# Fitting a nanobody to an acidic helical surface

An acidic protein surface poses a chemical problem: its carboxylates are well solvated, and a binder that covers them must compensate for the water it displaces while also fitting the nonpolar groups between them. Our target, an NTP pyrophosphohydrolase MazG putative catalytic core domain-containing protein, presents such a surface across its helices and a connecting loop.

Target sequence: MRHYELSIRPFRQVACDKEQALKPLEEAAEIYGAWQELIIHDGMTPDADARRAMLRDYVIDECVETIQAAVNMLAALTIEQGEIDMAIDRMDARNDMRGRF

Starting nanobody: QVQLQESGGGLVQPGGSLRLSCAASGFTSSIKFMYWVRQAPGEGREWVSVIRWKGGRIYYADSVKGRFTIARDNVKNTLYLLMDSLKSDDTAVYYCAARAFSFLTLKHYKHWGQGTQVTVSS

In silico complex, binder last:
Amino acid sequence: MRHYELSIRPFRQVACDKEQALKPLEEAAEIYGAWQELIIHDGMTPDADARRAMLRDYVIDECVETIQAAVNMLAALTIEQGEIDMAIDRMDARNDMRGRF
Amino acid sequence: QVQLQESGGGLVQPGGSLRLSCAASGFTSSIKFMYWVRQAPGEGREWVSVIRWKGGRIYYADSVKGRFTIARDNVKNTLYLLMDSLKSDDTAVYYCAARAFSFLTLKHYKHWGQGTQVTVSS
């Protein structure tokens, strides 16, 4: 069984406003930017081992930042943990039905 | 809109030390990486060190590992390269470079300083 467990605290100050809603989009775009670095060969990248470590960390960090932004958006909606759990269950059921697991 | 200004180059004997500085100004919040790159006479540019601006992960070229140290001052938006145990083959123009990413355009942008000359001569 393959699960990742995440424990993410929302920021102390969150608000249900345009800036809060925009943050997940900004962070998700930065995942794409981090991925693009994996394909850049311009002589500015480290050697192969250092490059792999740097790019892996960069992508991981941007993914975690995107998760943080989504958690902050959920907190801005004053959501309870149980509502999150139900949303995950619905998502898992859809993906099971589509054969993605 | 990112501007980079290097300083601290000079003439030094083998075994000597120098500290290079790179002051960043403008819209620096978009910077993802900062680099030191060098170019020896008649050669292409060679990366020396890179720091991920957020989180501070650092990488060095094998040729300088253990002798050079990259450091940053987030208050002054300044990148440093501390060079120890200098050798004649470290002679080069040293450039500070930044790579930024815009989530609005989905593009990477490179910014370069003017370079500073380091000469190691016995």

All structures and binding changes here are computed predictions, not measurements. Each mutant is built on and compared with the template, meaning the best design so far. Replacements are always in the binder, whose recognition loops are CDR1, CDR2 and CDR3.

## 1. Arginine 57 to glutamine

Arg57 in CDR2 lies against target Asp57 and forms a salt bridge with it. The replacement is predicted to be tolerated, with little change, and the template stays. Gln57 still touches Asp57 and hydrogen-bonds to target Asp61, which may offset the lost charge pair.

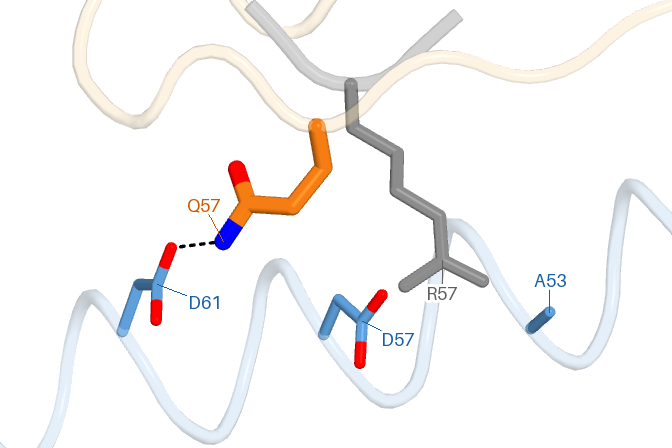
Arginine 57 to glutamine near target Ala53, Asp57 and Asp61, with the old side chain gray, the new one orange and target residues blue. These views use one predicted model apiece and draw its polar contacts as dashes; the text follows the consensus of the predictions, so the two can differ.

## 2. Tyrosine 35 to histidine, arginine 57 to glutamine

Tyr35 in CDR1 rests on target Met44, while Arg57 pairs with target Asp57. Together the replacements are predicted to strengthen binding, and both enter the template.

His35 keeps the Met44 contact, Gln57 meets target Met54, and binder Arg52 loses its bridge to Glu62. Since glutamine alone is neutral, histidine probably supplies the gain, though the contacts do not show how.

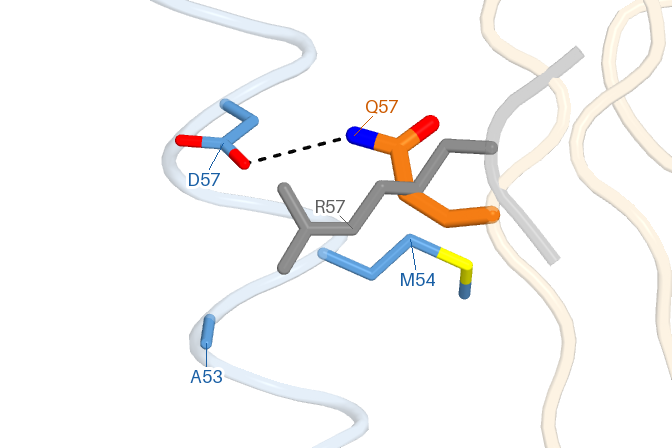
Arginine 57 to glutamine beside target Ala53, Met54 and Asp57.

## 3. Glycine 55 to serine

Gly55 in CDR2 has no lasting contact with the target. Serine is computed to be favorable and is carried forward. It makes no steady contact either, but binder Lys54 regains a salt bridge to Glu65, and binder Tyr59 now touches and hydrogen-bonds to Asp47. Being less flexible than glycine, serine may steady the loop.

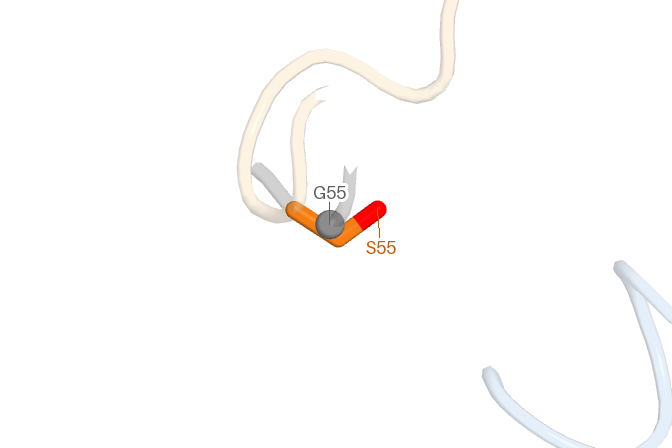
Glycine 55 to serine, with no target residue near enough to draw.

## 4. Arginine 99 to histidine

Arg99 in CDR3 forms salt bridges with target Glu37 and Asp42. This mutant is predicted to weaken binding and is set aside. His99 touches and hydrogen-bonds to Glu37, but the bridges disappear, probably because histidine is shorter and mostly uncharged.

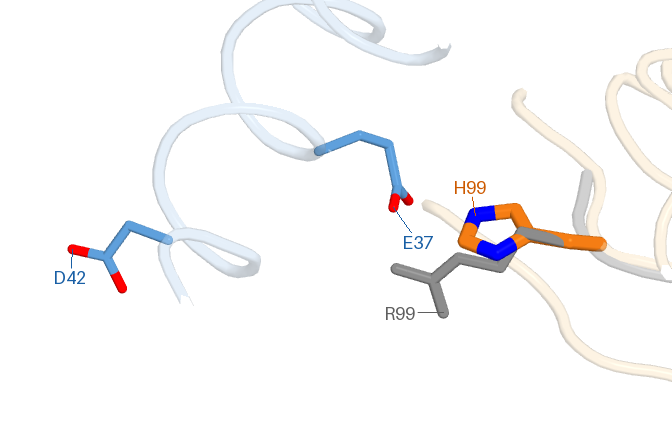
Arginine 99 to histidine beside target Glu37 and Asp42.

## 5. Glutamine 57 to tryptophan, histidine 108 to lysine

Gln57 touches target Met54 and hydrogen-bonds to Asp57. His108 in CDR3 fits against target Gly33, Gln36 and Glu37, hydrogen-bonding to each, through the backbone at Gly33. The pair is computed to be unfavorable, so the template stands.

Trp57 retains only the Met54 contact, and Lys108 has only a salt bridge to Glu37. A charge pair may not repay the lost hydrogen bonds, although neither replacement is tested alone.

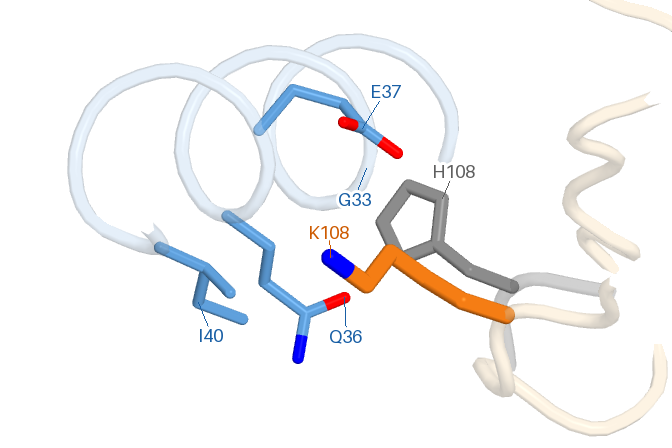
Histidine 108 to lysine near target Gly33, Gln36, Glu37 and Ile40.

## 6. Arginine 52 to isoleucine

Arg52 in CDR2 lies along target Met54 and Tyr58 and pairs with Asp61. Isoleucine is predicted to be damaging and is not kept. It preserves the contacts with Met54 and Tyr58 but cannot form the salt bridge. Other contacts also rearrange, but the missing charge is the likeliest cause.

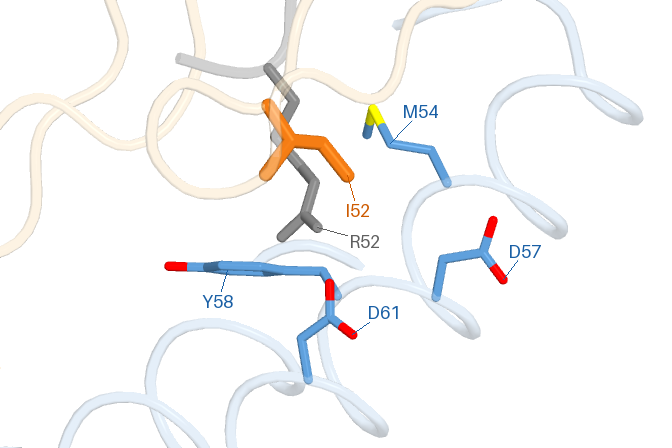
Arginine 52 to isoleucine among target Met54, Asp57, Tyr58 and Asp61.

## 7. Glutamine 57 to arginine, lysine 110 to glutamate

Gln57 contacts target Met54 and Asp57, and Lys110 in CDR3 leans on target Met44. The combination is predicted to weaken binding, leaving the template unchanged.

Arg57 recovers its bridge to Asp57, and Glu110 still touches Met44. Arginine and glutamine perform alike in the first mutant, so suspicion falls on Glu110, which brings negative charge to an acidic surface.

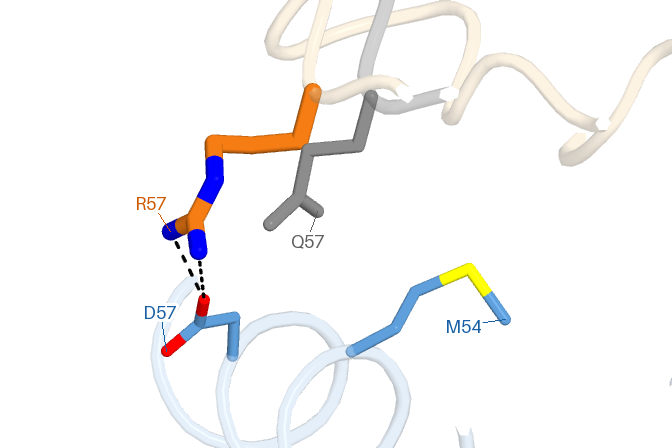
Glutamine 57 to arginine beside target Met54 and Asp57.

## 8. Histidine 35 to leucine

His35 sits against Met44 in the target's loop. The computed effect of leucine is unfavorable, and histidine stays. Leu35 finds no stable partner, framework Trp47 also loses Met44, and binder Asp62 comes near the like-charged target Asp47. Tyrosine and histidine both reach Met44, suggesting that a flat ring fits better than a branched chain.

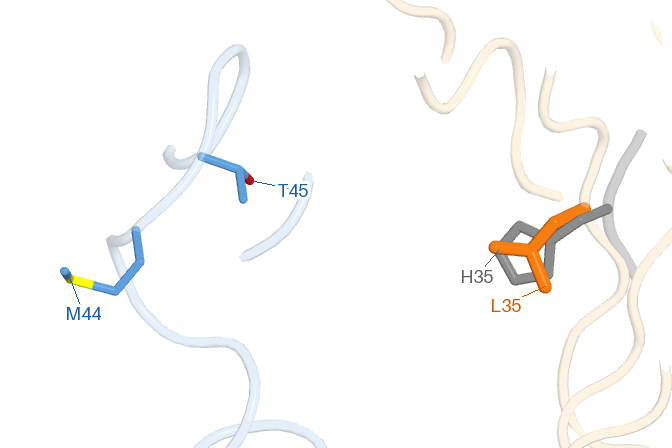
Histidine 35 to leucine near target Met44 and Thr45.

## 9. Lysine 32 to leucine

Lys32 in CDR1 forms a salt bridge with target Glu30 and lies against Tyr58. This replacement is predicted to be severely damaging and is dropped. The mutant cannot be placed reliably on the target, so its contacts are unknown. Plausibly, the lysine's charge pair helps to anchor the whole binder.

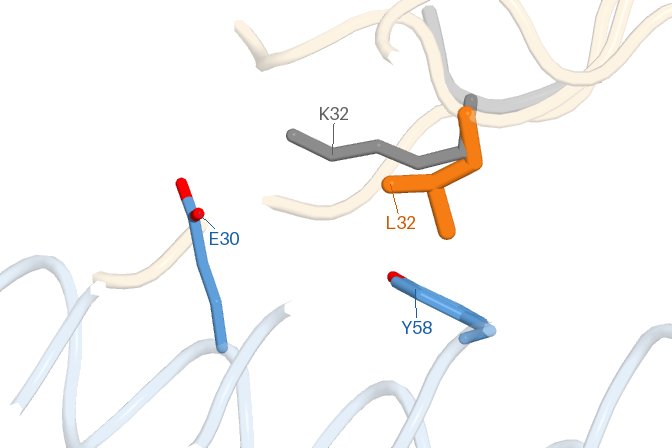
Lysine 32 to leucine with target Glu30 and Tyr58.

## 10. Phenylalanine 33 to isoleucine, lysine 110 to arginine

Phe33 in CDR1 nestles among target Met54, Leu55 and Tyr58, while Lys110 touches Met44. The mutant is computed to be strongly unfavorable, and neither replacement is kept.

The binder shifts on the target: Ile33 meets Glu37 and Tyr58, and Arg110 only grazes Ile40 and Asp42. Removing a broad ring from the nonpolar patch could explain this, but the two effects cannot be separated.

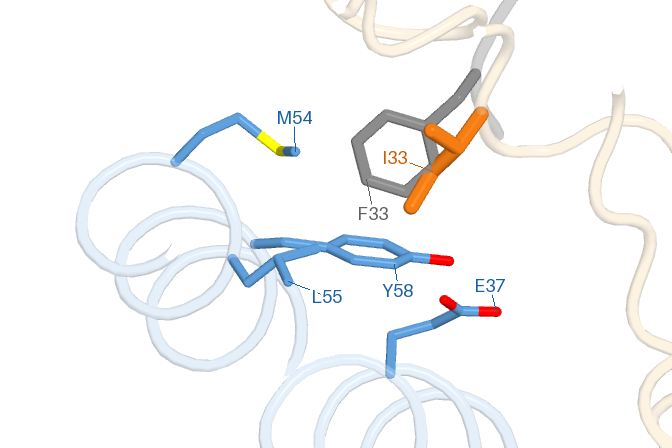
Phenylalanine 33 to isoleucine among target Glu37, Met54, Leu55 and Tyr58.

## 11. Arginine 99 to leucine

Arg99 rests against target Glu37 while bridging to it and to Asp42. Leucine is predicted to weaken binding, so arginine remains. Leu99 still touches Glu37 but offers the carboxylates no polar partner. As with histidine, contact without positive charge appears insufficient.

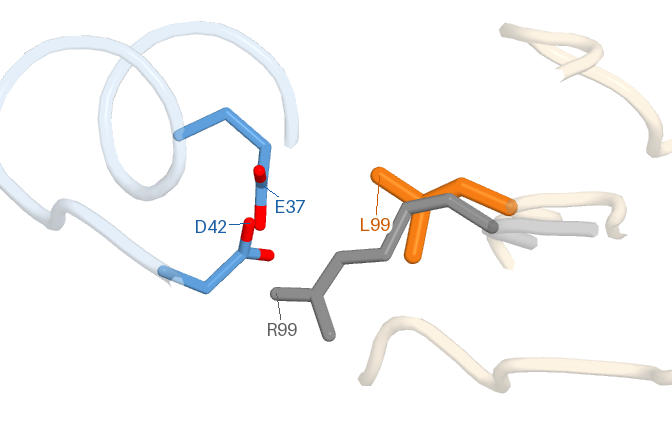
Arginine 99 to leucine beside target Glu37 and Asp42.

## 12. Tyrosine 59 to leucine

Tyr59 in CDR2 touches target Asp47 and Ala50 and hydrogen-bonds to Asp47. The replacement is predicted to be advantageous and joins the template. Leu59 settles against Ala50, Arg51 and Met54 on the target helix. Covering their nonpolar atoms probably outweighs a hydrogen bond that water can also supply.

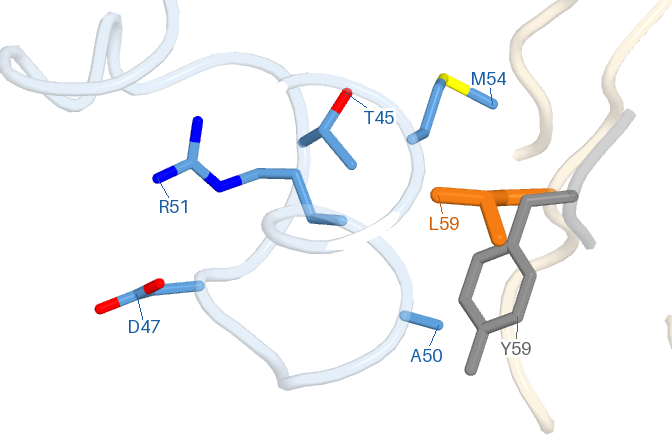
Tyrosine 59 to leucine near target Asp47, Ala50, Arg51 and Met54.

## 13. Valine 50 to tyrosine, phenylalanine 101 to isoleucine

Val50 in CDR2 only brushes target Thr45 and Met54, whereas Phe101 in CDR3 covers target Ala29, Glu30 and Gly33. The pair is predicted to weaken binding greatly and is discarded.

No dependable bound arrangement emerges. Tyrosine may crowd the interface, or isoleucine may fail to cover the flat helix face left by alanine and glycine; either or both could be responsible.

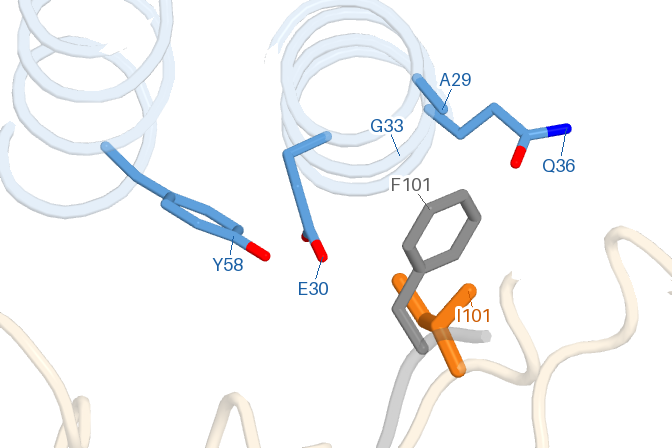
Phenylalanine 101 to isoleucine, overlaid on the template's pose, near target Ala29, Glu30 and Gly33.

## 14. Valine 50 to histidine

Val50, with its glancing contacts to target Thr45 and Met54, now changes alone. Histidine is computed to be unfavorable, and valine stays. His50 reaches Met54, but binder Phe33 loses its own contact with that residue. The larger side chain may therefore compete with packing already in place.

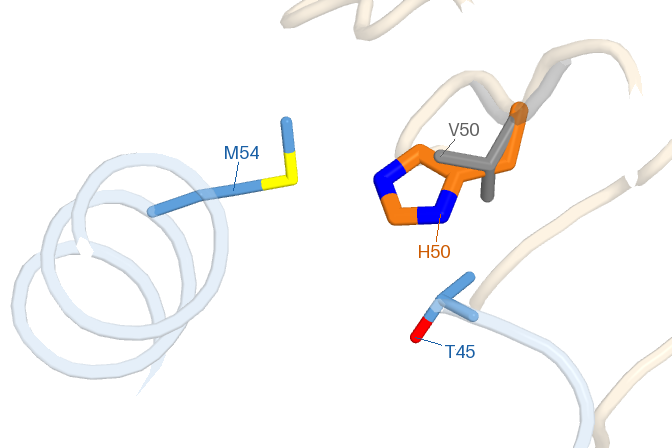
Valine 50 to histidine beside target Thr45 and Met54.

## 15. Arginine 99 to tyrosine, phenylalanine 103 to isoleucine

Arg99 pairs with target Glu37 and Asp42, and Phe103 in CDR3 touches target Glu26. The predicted effect is damaging, so the template holds.

Tyr99 hydrogen-bonds to Glu37 without forming salt bridges. Ile103 touches Glu26, Ala29 and Glu30, while binder Phe101 loses Ala29. The earlier mutants at position 99 suggest that lost charge contributes, leaving the isoleucine's own effect unknown.

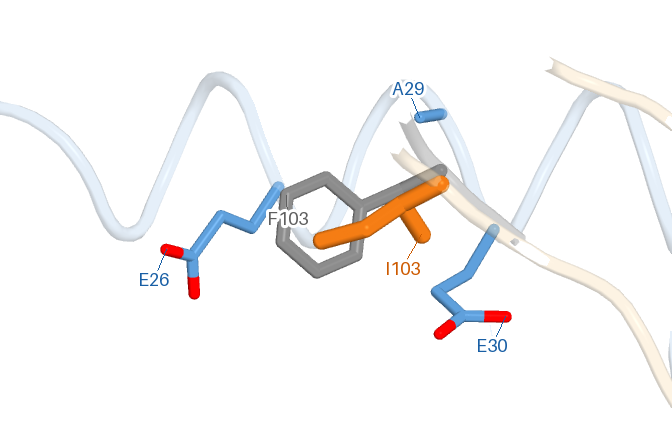
Phenylalanine 103 to isoleucine near target Glu26, Ala29 and Glu30.

## 16. Arginine 99 to lysine

Arg99 again starts from its salt bridges with target Glu37 and Asp42. Lysine is predicted to be tolerated, with no clear gain or loss, and the template keeps arginine. Lys99 preserves those bridges and also touches target Met44. Set beside histidine, leucine and tyrosine, it suggests that this position needs a positive charge on a long side chain.

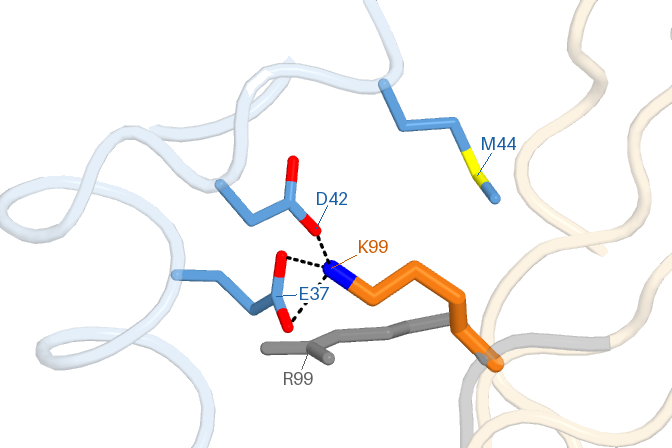
Arginine 99 to lysine among target Glu37, Asp42 and Met44.

## What the predictions favor

The best design is mutant 12, which carries tyrosine 35 to histidine, glycine 55 to serine, arginine 57 to glutamine and tyrosine 59 to leucine. It is predicted to bind far better than the starting nanobody, with a confidently modelled interface.

Final sequence: QVQLQESGGGLVQPGGSLRLSCAASGFTSSIKFMHWVRQAPGEGREWVSVIRWKSGQILYADSVKGRFTIARDNVKNTLYLLMDSLKSDDTAVYYCAARAFSFLTLKHYKHWGQGTQVTVSS

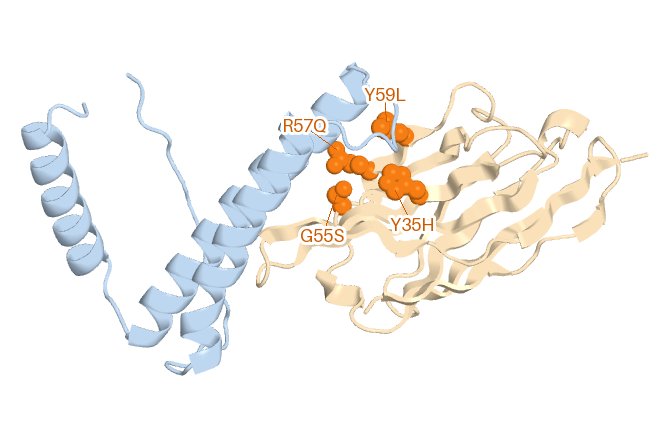
The final complex, with the target pale blue, the binder pale orange and side chains that differ from the start as orange spheres.

The predictions favor long, positive binder side chains facing particular target carboxylates: Lys32 at Glu30, Arg52 at Asp61, and arginine or lysine 99 at Glu37 and Asp42. Charge is not needed everywhere, since glutamine serves about as well as arginine at position 57.

Between the charges, they favor fitted packing. Binder Phe33 and Leu59 cover the patch around target Met54, while His35 and framework Trp47 and Trp112 meet target Met44. Binder Phe101 and His108 lie over the helix around Gly33, though they, like Phe33, are changed only in pairs. Position 50 is best left as the small valine, and serine is preferred to glycine at 55, apparently for an indirect reason.

The changes to avoid, by these predictions, are removing the charge at 32, 52 or 99, enlarging residue 50, trading the ring at 35 for leucine, and probably stripping the rings from 33 and 101 or placing an acid at 110.